Client: How does a helical minibinder grip a surface where threonine-rich strands and hydrophobic patches lie among charged side chains? The target is a Zn-ribbon domain-containing OB-fold protein from Halobacteria.

Target sequence: MRSKPRDDGYDDLLDAAEAGEAYYLACENGHGSLPPRRSCPHCGSPELSEEPLPESGTVETYTTTQIAAPSFSAKTPYMTAVADFGPVRVTGIVRADPEEISVGMRVGLAVGRNTMTGNRMLTFHPR

Starting binder, the initial parent sequence: SEAEERRRALERVRRELARLERELDGIPEDAPIETAERLQRALNKQYDILVAIRLSGGVPGAIRYFYRVVDAMNRALDIKKELEARRAAAQ

This is the structural model for those sequences.
């Protein structure tokens, strides 16, 4: 009960995002990637460094889901989006009313938490 | 039990994601844009199932499917953009 399973890389990013220090991984060949992993998904390079994630990104696509997330289920269905932060695309849950989301909208990265279990996920909020 | 339901849901994600990844690999260069759009929706559904699994209690090892689904979603979006560019160039 006390110790939640930790997903190395992903939970490291969530910790950083909660501290206002969200990052992405830049490879030696100029590719950005998330979630964090040991090699670049674009070219395979293991030479990755943490770079500050820009404070906002632009919604590129979004989808309303019919699957309720327990911690967010007061407003079901919820939405997920892919947002372009420049060097990297990020996928996450949108924490906004459905009427407020659009392609081209500016969003910032945050962390959503199920208060019953403490489990966390990447989220977006309007900027 | 809820834990067994989560494990079964993860197994379904595993199978469906493998199938969707194979579909992405096989998209012809001249496919309709709608092919990529359908795959985007199917992948998004798998992402949503993984979110539900994680937030409701999790399953060991599920995080690797988050990474794979995100990669596949990004691939599908890239493919859609390539198909859109091809259609524009042909006009």
């Amino acid at each position: 009960m006390r110790s939640k399973p930790r997903d190395d890389g992903y939970d490291d990013l969530l910790d950083a995002a909660e501290a206002g220090e969200a990052y992405y991984l830049a490879c030696e060949n100029g590719h950005g990637s998330l979630p964090p992993r040991r090699s670049c998904p674009h070219c395979g390079s293991p030479e990755l460094s943490e770079e500050p994630l820009p404070e906002s990104g632009t919604v590129e696509t979004y989808t309303t889901t019919q699957i309720a997330a327990p911690s967010f289920s007061a407003k079901t269905p919820y939405m997920t989006a892919v947002a372009d932060f420049g060097p990297v695309r990020v996928t996450g849950i949108v924490r906004a009313d459905p009427e407020e989301i659009s392609v081209g909208m500016r969003v910032g990265l945050a962390v959503g938490r199920n208060t019953m279990t403490g489990n966390r996920m990447l989220t977006f909020h309007p900027r | 039990s809820e834990a067994e339901e989560r494990r079964r849901a993860l197994e379904r994600v595993r199978r469906e994601l493998a199938r969707l990844e194979r579909e992405l690999d096989g998209i012809p260069e001249d496919a309709p844009i709608e092919t990529a759009e359908r795959l985007q929706r199917a992948l998004n559904k798998q992402y949503d199932i993984l979110v539900a699994i994680r937030l409701s209690g999790g399953v060991p090892g599920a995080i690797r499917y988050f990474y794979r689904v995100v990669d596949a979603m990004n691939r599908a979006l890239d493919i859609k953009k390539e198909l859109e560019a091809r259609r524009a160039a042909a006009q």

Consultant: It has to cover nonpolar surface while giving buried polar groups partners. All structures and binding effects here are computed, and none is measured. Replacements are always in the binder, and the residues they contact are the target's.

Client: Take N44Q+L77K. Asn44 in helix 2 rests on the target's Thr63, and Leu77 in helix 3 on its Glu60 and Arg89.

Consultant: The predicted loss is large, and the variant has no reliable placement. Lysine may be unwelcome beside Arg89, but Gln44 could share the blame.

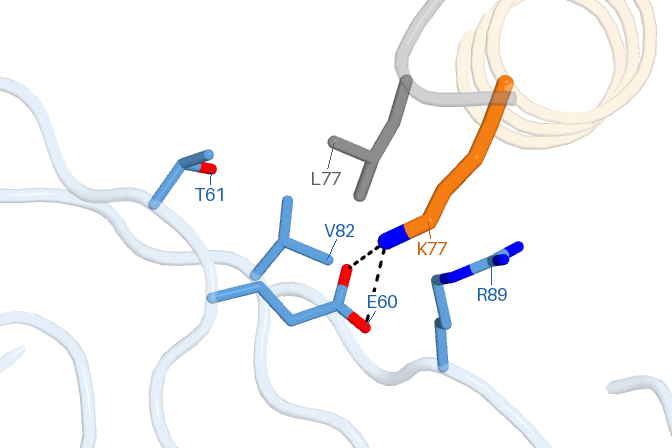
L77K near the target's Glu60, Thr61, Val82 and Arg89, with old side chains gray, new ones orange and target residues blue in all close-ups. Dashes in these pictures mark polar contacts in a single prediction; the text goes by what most predictions agree on, which may be fewer bonds.

Client: What about M73P+D78H, in helix 3? Met73 touches the target's Thr91, and Asp78 pairs with its Arg89.

Consultant: It underperforms badly in silico, again without a trustworthy pose. Proline probably disrupts the helix, and histidine gives up the negative charge.

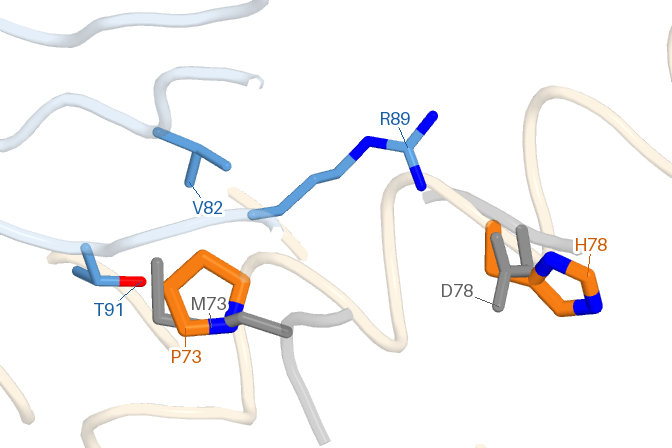
M73P+D78H by the target's Val82, Arg89 and Thr91.

Client: And D48E+R54E+L55F+K81E? Asp48 hydrogen-bonds to the target's Thr65. In the binder's loop, Arg54 pairs with Asp7 and Asp11, while Leu55 touches Met121. Lys81 pairs with Glu60.

Consultant: This is expected to hurt. The binder shifts: Glu48 hardly makes contact, Glu54 moves to Asn114, Thr117 and Asn119, Phe55 meets Tyr78 and Ile93, and Glu81 pairs with Arg89. Reversing the charge facing two aspartates is one plausible cause.

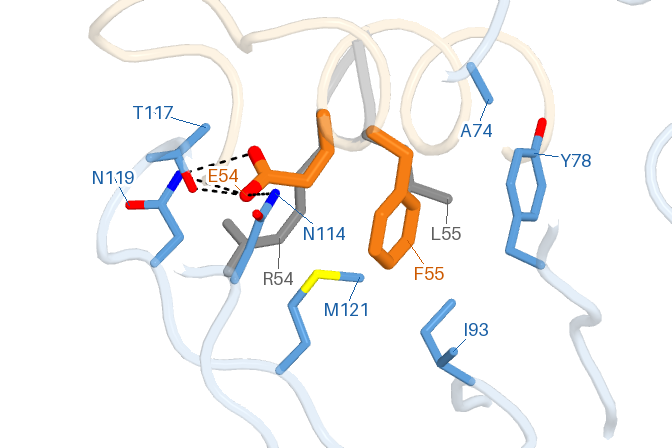
R54E+L55F, with the designs overlaid, near the target's Tyr78, Asn114, Asn119 and Met121.

Client: D71T+L77T replaces Asp71, which forms a salt bridge with the target's Arg37, along with Leu77.

Consultant: It is predicted to be strongly deleterious. In a shifted pose, Thr71 only hydrogen-bonds to Arg37 and Thr77 touches only Arg89. Lost charge pairing and lost bulk may both matter, and threonine suits helices poorly.

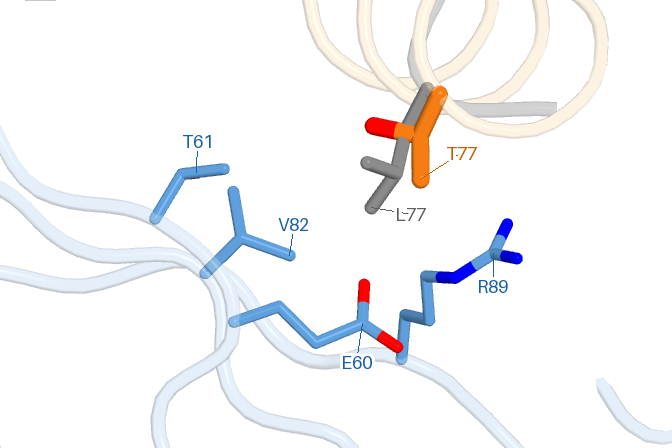
L77T beside the target's Glu60, Thr61, Val82 and Arg89.

Client: How does A52F+S56Y fare? These loop residues only graze the target's Ala68 and Thr117, respectively.

Consultant: It is predicted to be neutral. Phe52 reaches Ile67 while Tyr56 stays peripheral, so extra bulk at this edge seems to add little.

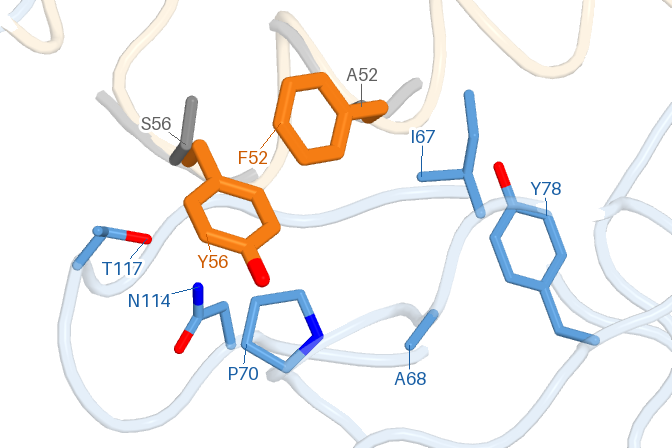
A52F+S56Y near the target's Ile67, Asn114 and Thr117.

Client: In I49Q+V70I, Ile49 in helix 2 has no lasting contact, and Val70 in helix 3 sits on the target's Thr91.

Consultant: That gives a predicted gain and becomes the parent sequence. Ile70 keeps Thr91 and reaches Pro35, while Gln49 stays unengaged. The extra carbon plausibly fills a nonpolar gap, though the replacements are not separated.

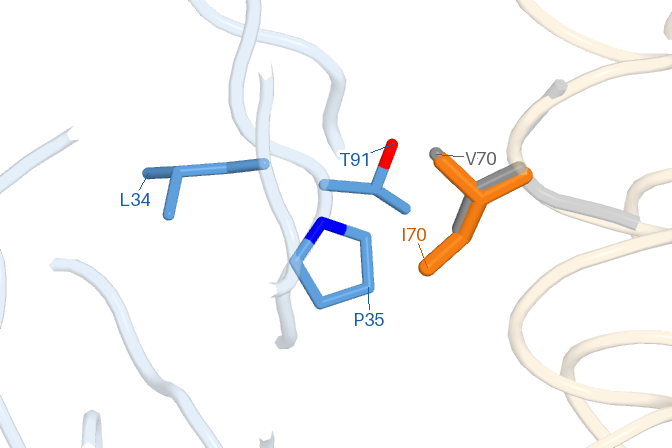
V70I among the target's Leu34, Pro35 and Thr91.

Client: What of I63F+N74M, in helix 3? Ile63 lies against the target's Asp7 and Tyr10, and Asn74 contacts its Arg89, including a backbone hydrogen bond.

Consultant: The variant underperforms in silico. Phe63 finds no new partners, and Met74 adds Val82 but loses the hydrogen bond. This stretch of strand may want a polar partner as well as cover.

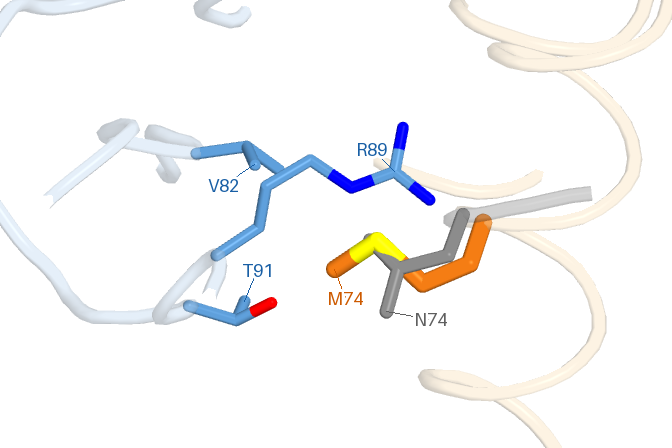
N74M facing the target's Val82, Arg89 and Thr91.

Client: R54K+I70Y changes the arginine bridging the target's Asp7 and Asp11, and the isoleucine on its Pro35 and Thr91.

Consultant: Expect it to hurt considerably. Lys54 loses both salt bridges despite keeping the charge. Tyr70 adds a hydrogen bond to Thr91's backbone, but the binder's Tyr67 slips off Pro36. Lysine's shorter reach or crowding by the ring could be responsible.

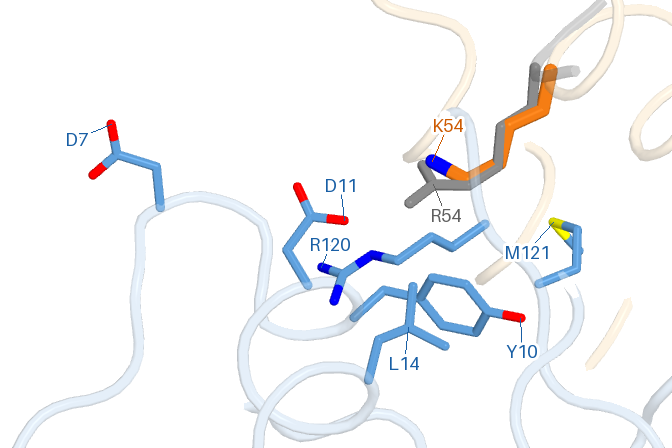
R54K near the target's Asp7, Tyr10, Asp11 and Met121.

Client: And L77M+K81E? Leu77 now covers the target's Thr61, Val82 and Arg89, and Lys81 pairs with its Glu60.

Consultant: The pair is predicted to be deleterious. Met77 trades Thr61 for Glu60, and the binder's Asn74 loses Arg89. Glu81 pairs with Arg89 but sits near Glu60, where repulsion may outweigh the new bridge.

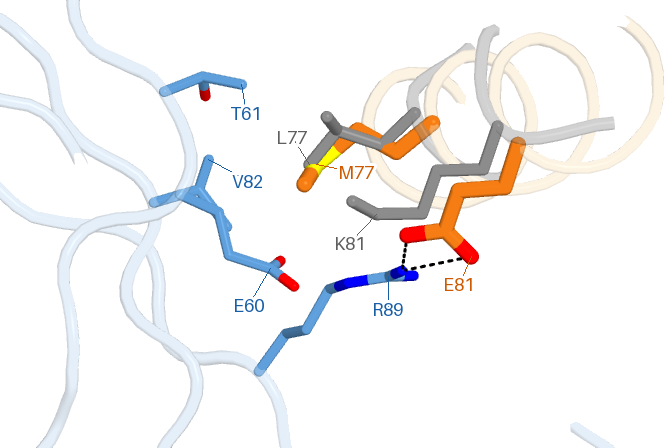
L77M+K81E against the target's Glu60, Val82 and Arg89.

Client: Consider R54L+Y67L+L77T+D78E. Arg54 and Asp78 make salt bridges, Leu77 covers the target's Val82, and Tyr67 in helix 3 lies along its Pro35, Pro36 and Arg37.

Consultant: A large predicted loss follows, with no dependable pose. Several separate contact patches change at once, so no single replacement can be blamed.

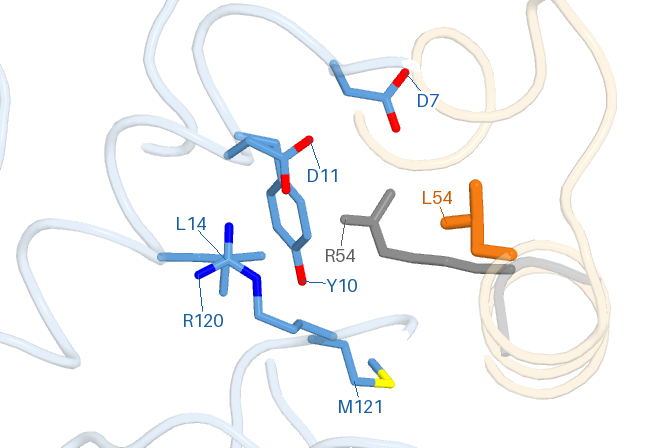
R54L, overlaid on the parent's pose, near the target's Asp7, Asp11 and Met121.

Client: Then Y47N+Q49A+L55H+Y67M? Tyr47 in helix 2 covers the target's Thr80 and Thr91, Gln49 is free, Leu55 contacts Phe72, Asn114 and Met121, and Tyr67 contacts the prolines.

Consultant: It falls far behind in silico, and its placement is uncertain. Removing two aromatic rings and making the loop leucine polar probably strips away too much packing.

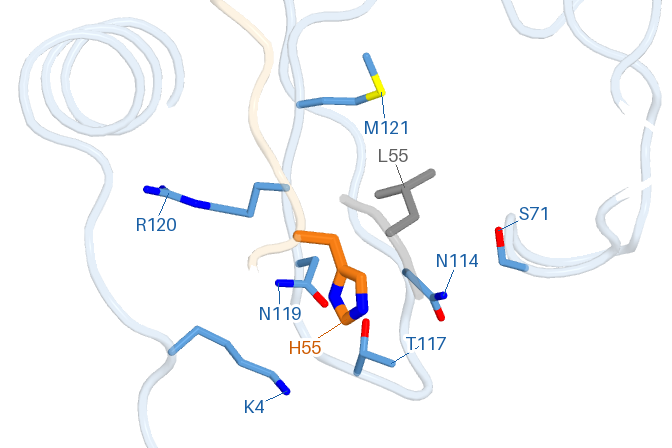
L55H, overlaid on the parent's pose, near the target's Asn114, Asn119 and Met121.

Client: E29P+A52L alters two loop residues: Glu29, without steady contact, and Ala52, which brushes the target's Tyr78.

Consultant: No real change is predicted. Pro29 stays uninvolved and Leu52 meets Ile67 and Ala69, again suggesting that packing at this edge counts for little.

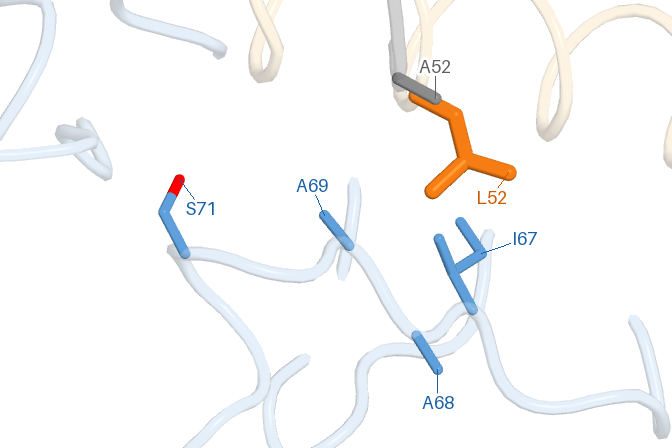
A52L beside the target's Ile67 and Ala69.

Client: What happens with F66M+N74Y? Phe66 in helix 3 has no persistent contact in this parent, and Asn74 lies on the target's Arg89.

Consultant: It outperforms the parent sequence in silico and replaces it. Met66 reaches Met121. Tyr74 packs against Val82 and Arg89 and hydrogen-bonds to Thr91 and the backbones of Arg89 and Thr91. A ring with a polar tip seems to suit this strand, though Met66 may contribute.

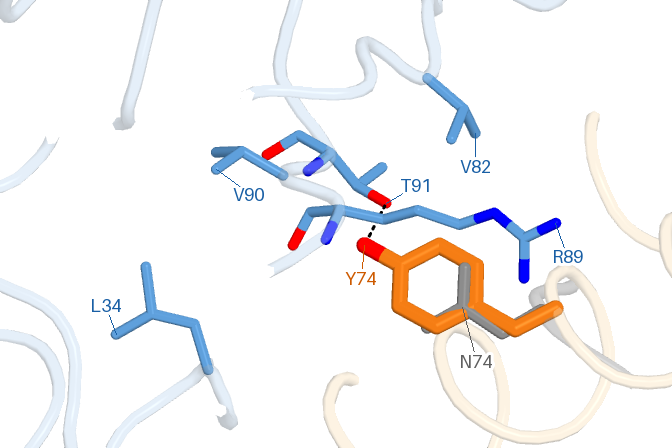
N74Y near the target's Val82, Arg89 and Thr91.

Client: And Q49I+K80T, in helices 2 and 3, where neither original residue holds the target?

Consultant: The predicted effect is neutral. Neither new side chain engages it either, which probably explains the tolerance.

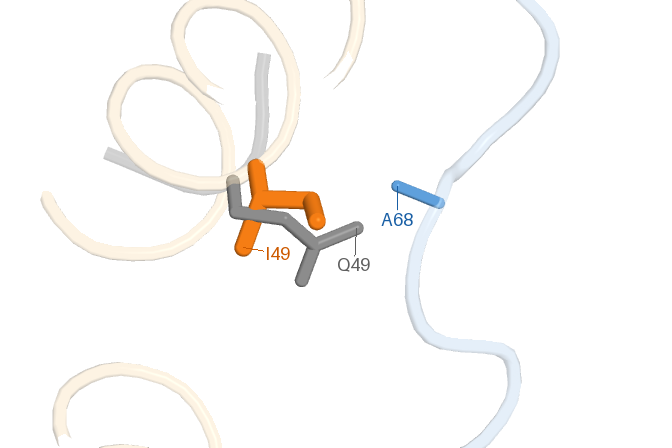
Q49I with the target's Ala68.

Client: In A52F+Y74H, Ala52 skims the target's Ile67, and Tyr74 has those contacts with Val82, Arg89 and Thr91.

Consultant: The variant ties with the parent in silico. Phe52 packs against Ile67 and Pro70. His74 keeps Val82 and Arg89 and still hydrogen-bonds to Thr91, so another polar ring apparently can serve.

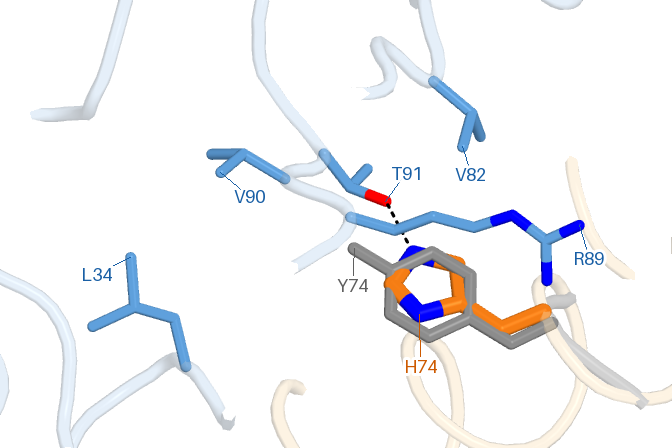
Y74H near the target's Val82, Arg89 and Thr91.

Client: How about R54Q+G57L, in the loop? Arg54 still bridges the target's two aspartates, and Gly57 hardly touches its Asn119.

Consultant: The predicted loss is severe. Gln54 contacts Asn119 and Met121 but neither aspartate, and Leu57 gains nothing. The missing salt bridges may matter, or the loop may need glycine's flexibility.

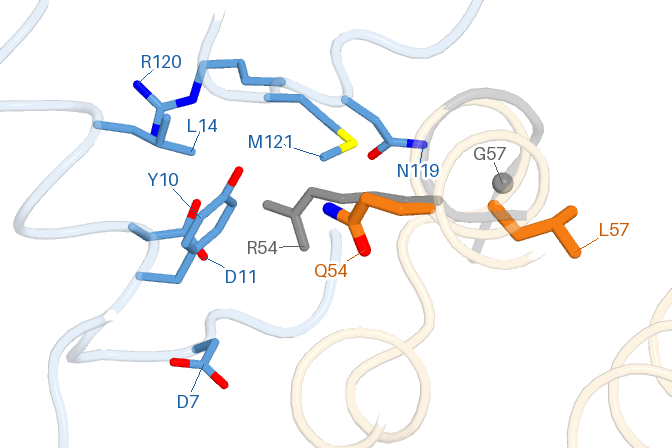
R54Q+G57L near the target's Asp7, Asp11, Asn119 and Met121.

Client: Take Q40L+N44A+D48V+A52P. In helix 2, Gln40 grazes the target's Thr61, Asn44 touches Thr63, and Asp48 contacts Ile67 and hydrogen-bonds to Thr80. Ala52 skims Ile67.

Consultant: This is predicted to be beneficial and becomes the parent sequence. Leu40 remains marginal, Ala44 touches Thr63 and Thr80, Val48 meets Thr65, and Pro52's backbone hydrogen-bonds to Thr117 and Asn119. The binder's Tyr47 also gains Ile93 and a bond to Thr91's backbone. Small nonpolar side chains may seat the helix better on the threonines, but the credit belongs to the set.

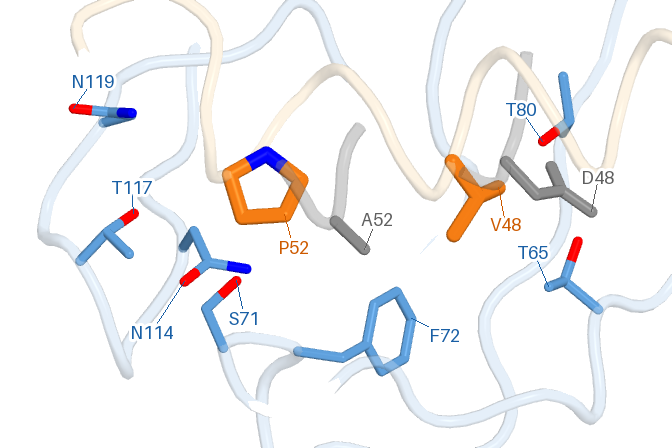
D48V+A52P near the target's Thr65, Thr80, Thr117 and Asn119.

Client: And R54L+L77I? Arg54 pairs with the target's aspartates but also lies near its Arg120. Leu77 touches Glu60, Thr61, Val82 and Arg89.

Consultant: It comes out about even in silico. The pose shifts, with Leu54 on Met121, Ile77 on Val82 and Arg89, and the binder's Val51 gaining Ile93. New packing and relief from Arg120 may offset the lost bridges, so arginine appears dispensable in this setting.

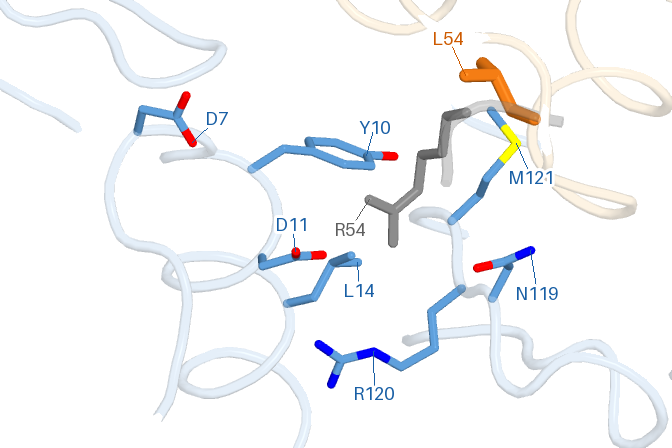
R54L near the target's Asp7, Asp11, Arg120 and Met121.

Client: What about K45E+P52Q? Lys45 in helix 2 has no stable contact, and Pro52's backbone bonds to the target's Thr117 and Asn119.

Consultant: It is expected neither to help nor to hurt. Glu45 touches Thr65 and Gln52 meets Ile67 and Tyr78, suggesting that proline is not essential.

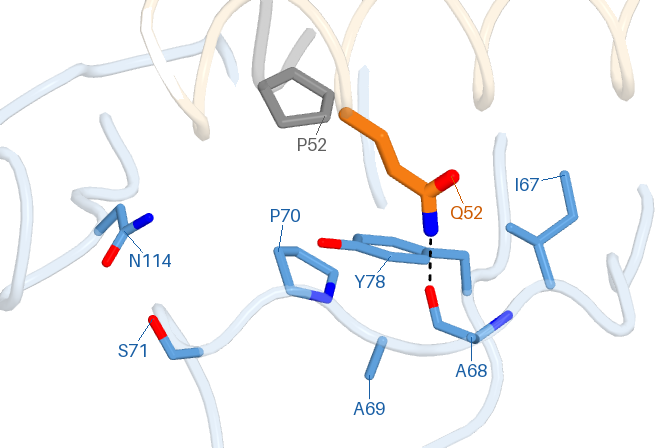
P52Q beside the target's Ile67 and Tyr78.

Client: Which design comes out best overall?

Consultant: The one carrying I49Q+V70I, F66M+N74Y and Q40L+N44A+D48V+A52P. It far outperforms the start in silico, with a confidently modelled interface.

Its sequence: SEAEERRRALERVRRELARLERELDGIPEDAPIETAERLLRALAKQYVQLVPIRLSGGVPGAIRYMYRVIDAMYRALDIKKELEARRAAAQ

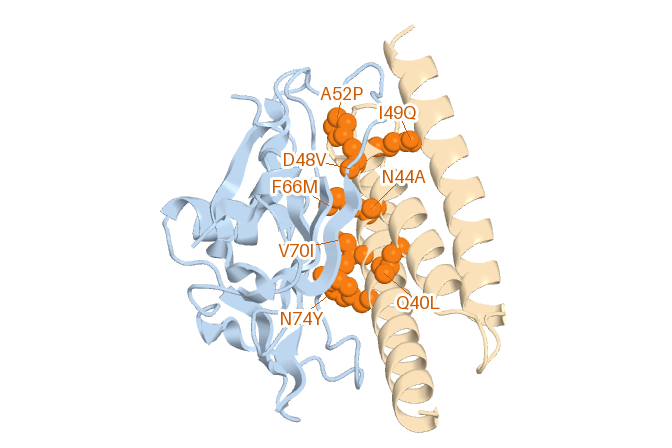
The final complex, with the target pale blue, the binder pale orange and side chains that differ from the start as orange spheres.

Client: So what does this target want from a binder?

Consultant: The predictions favor a nonpolar center with charged flanks, though grouped replacements leave individual roles uncertain. On binder helix 2, they favor small nonpolar residues at 44 and 48 over the target's threonines, with Tyr47 across Thr80, Thr91 and Ile93. On helix 3, they favor Tyr67 and Ile70 against Pro35, Met66 near Tyr10, a hydrogen-bonding ring at 74 by Thr91, and leucine or isoleucine at 77 over Val82.

On the flanks, the binder's Asp71, Asp78 and Lys81 complement the target's Arg37, Arg89 and Glu60. Binder Arg54 suits Asp7 and Asp11, although leucine is tolerated in one setting, and positions 49, 52 and 80 look permissive. The predictions argue against proline within helix 3, lysine or threonine at 77, glutamate at 81, polar substitutes for Arg54, and removing the tyrosines at 47 and 67.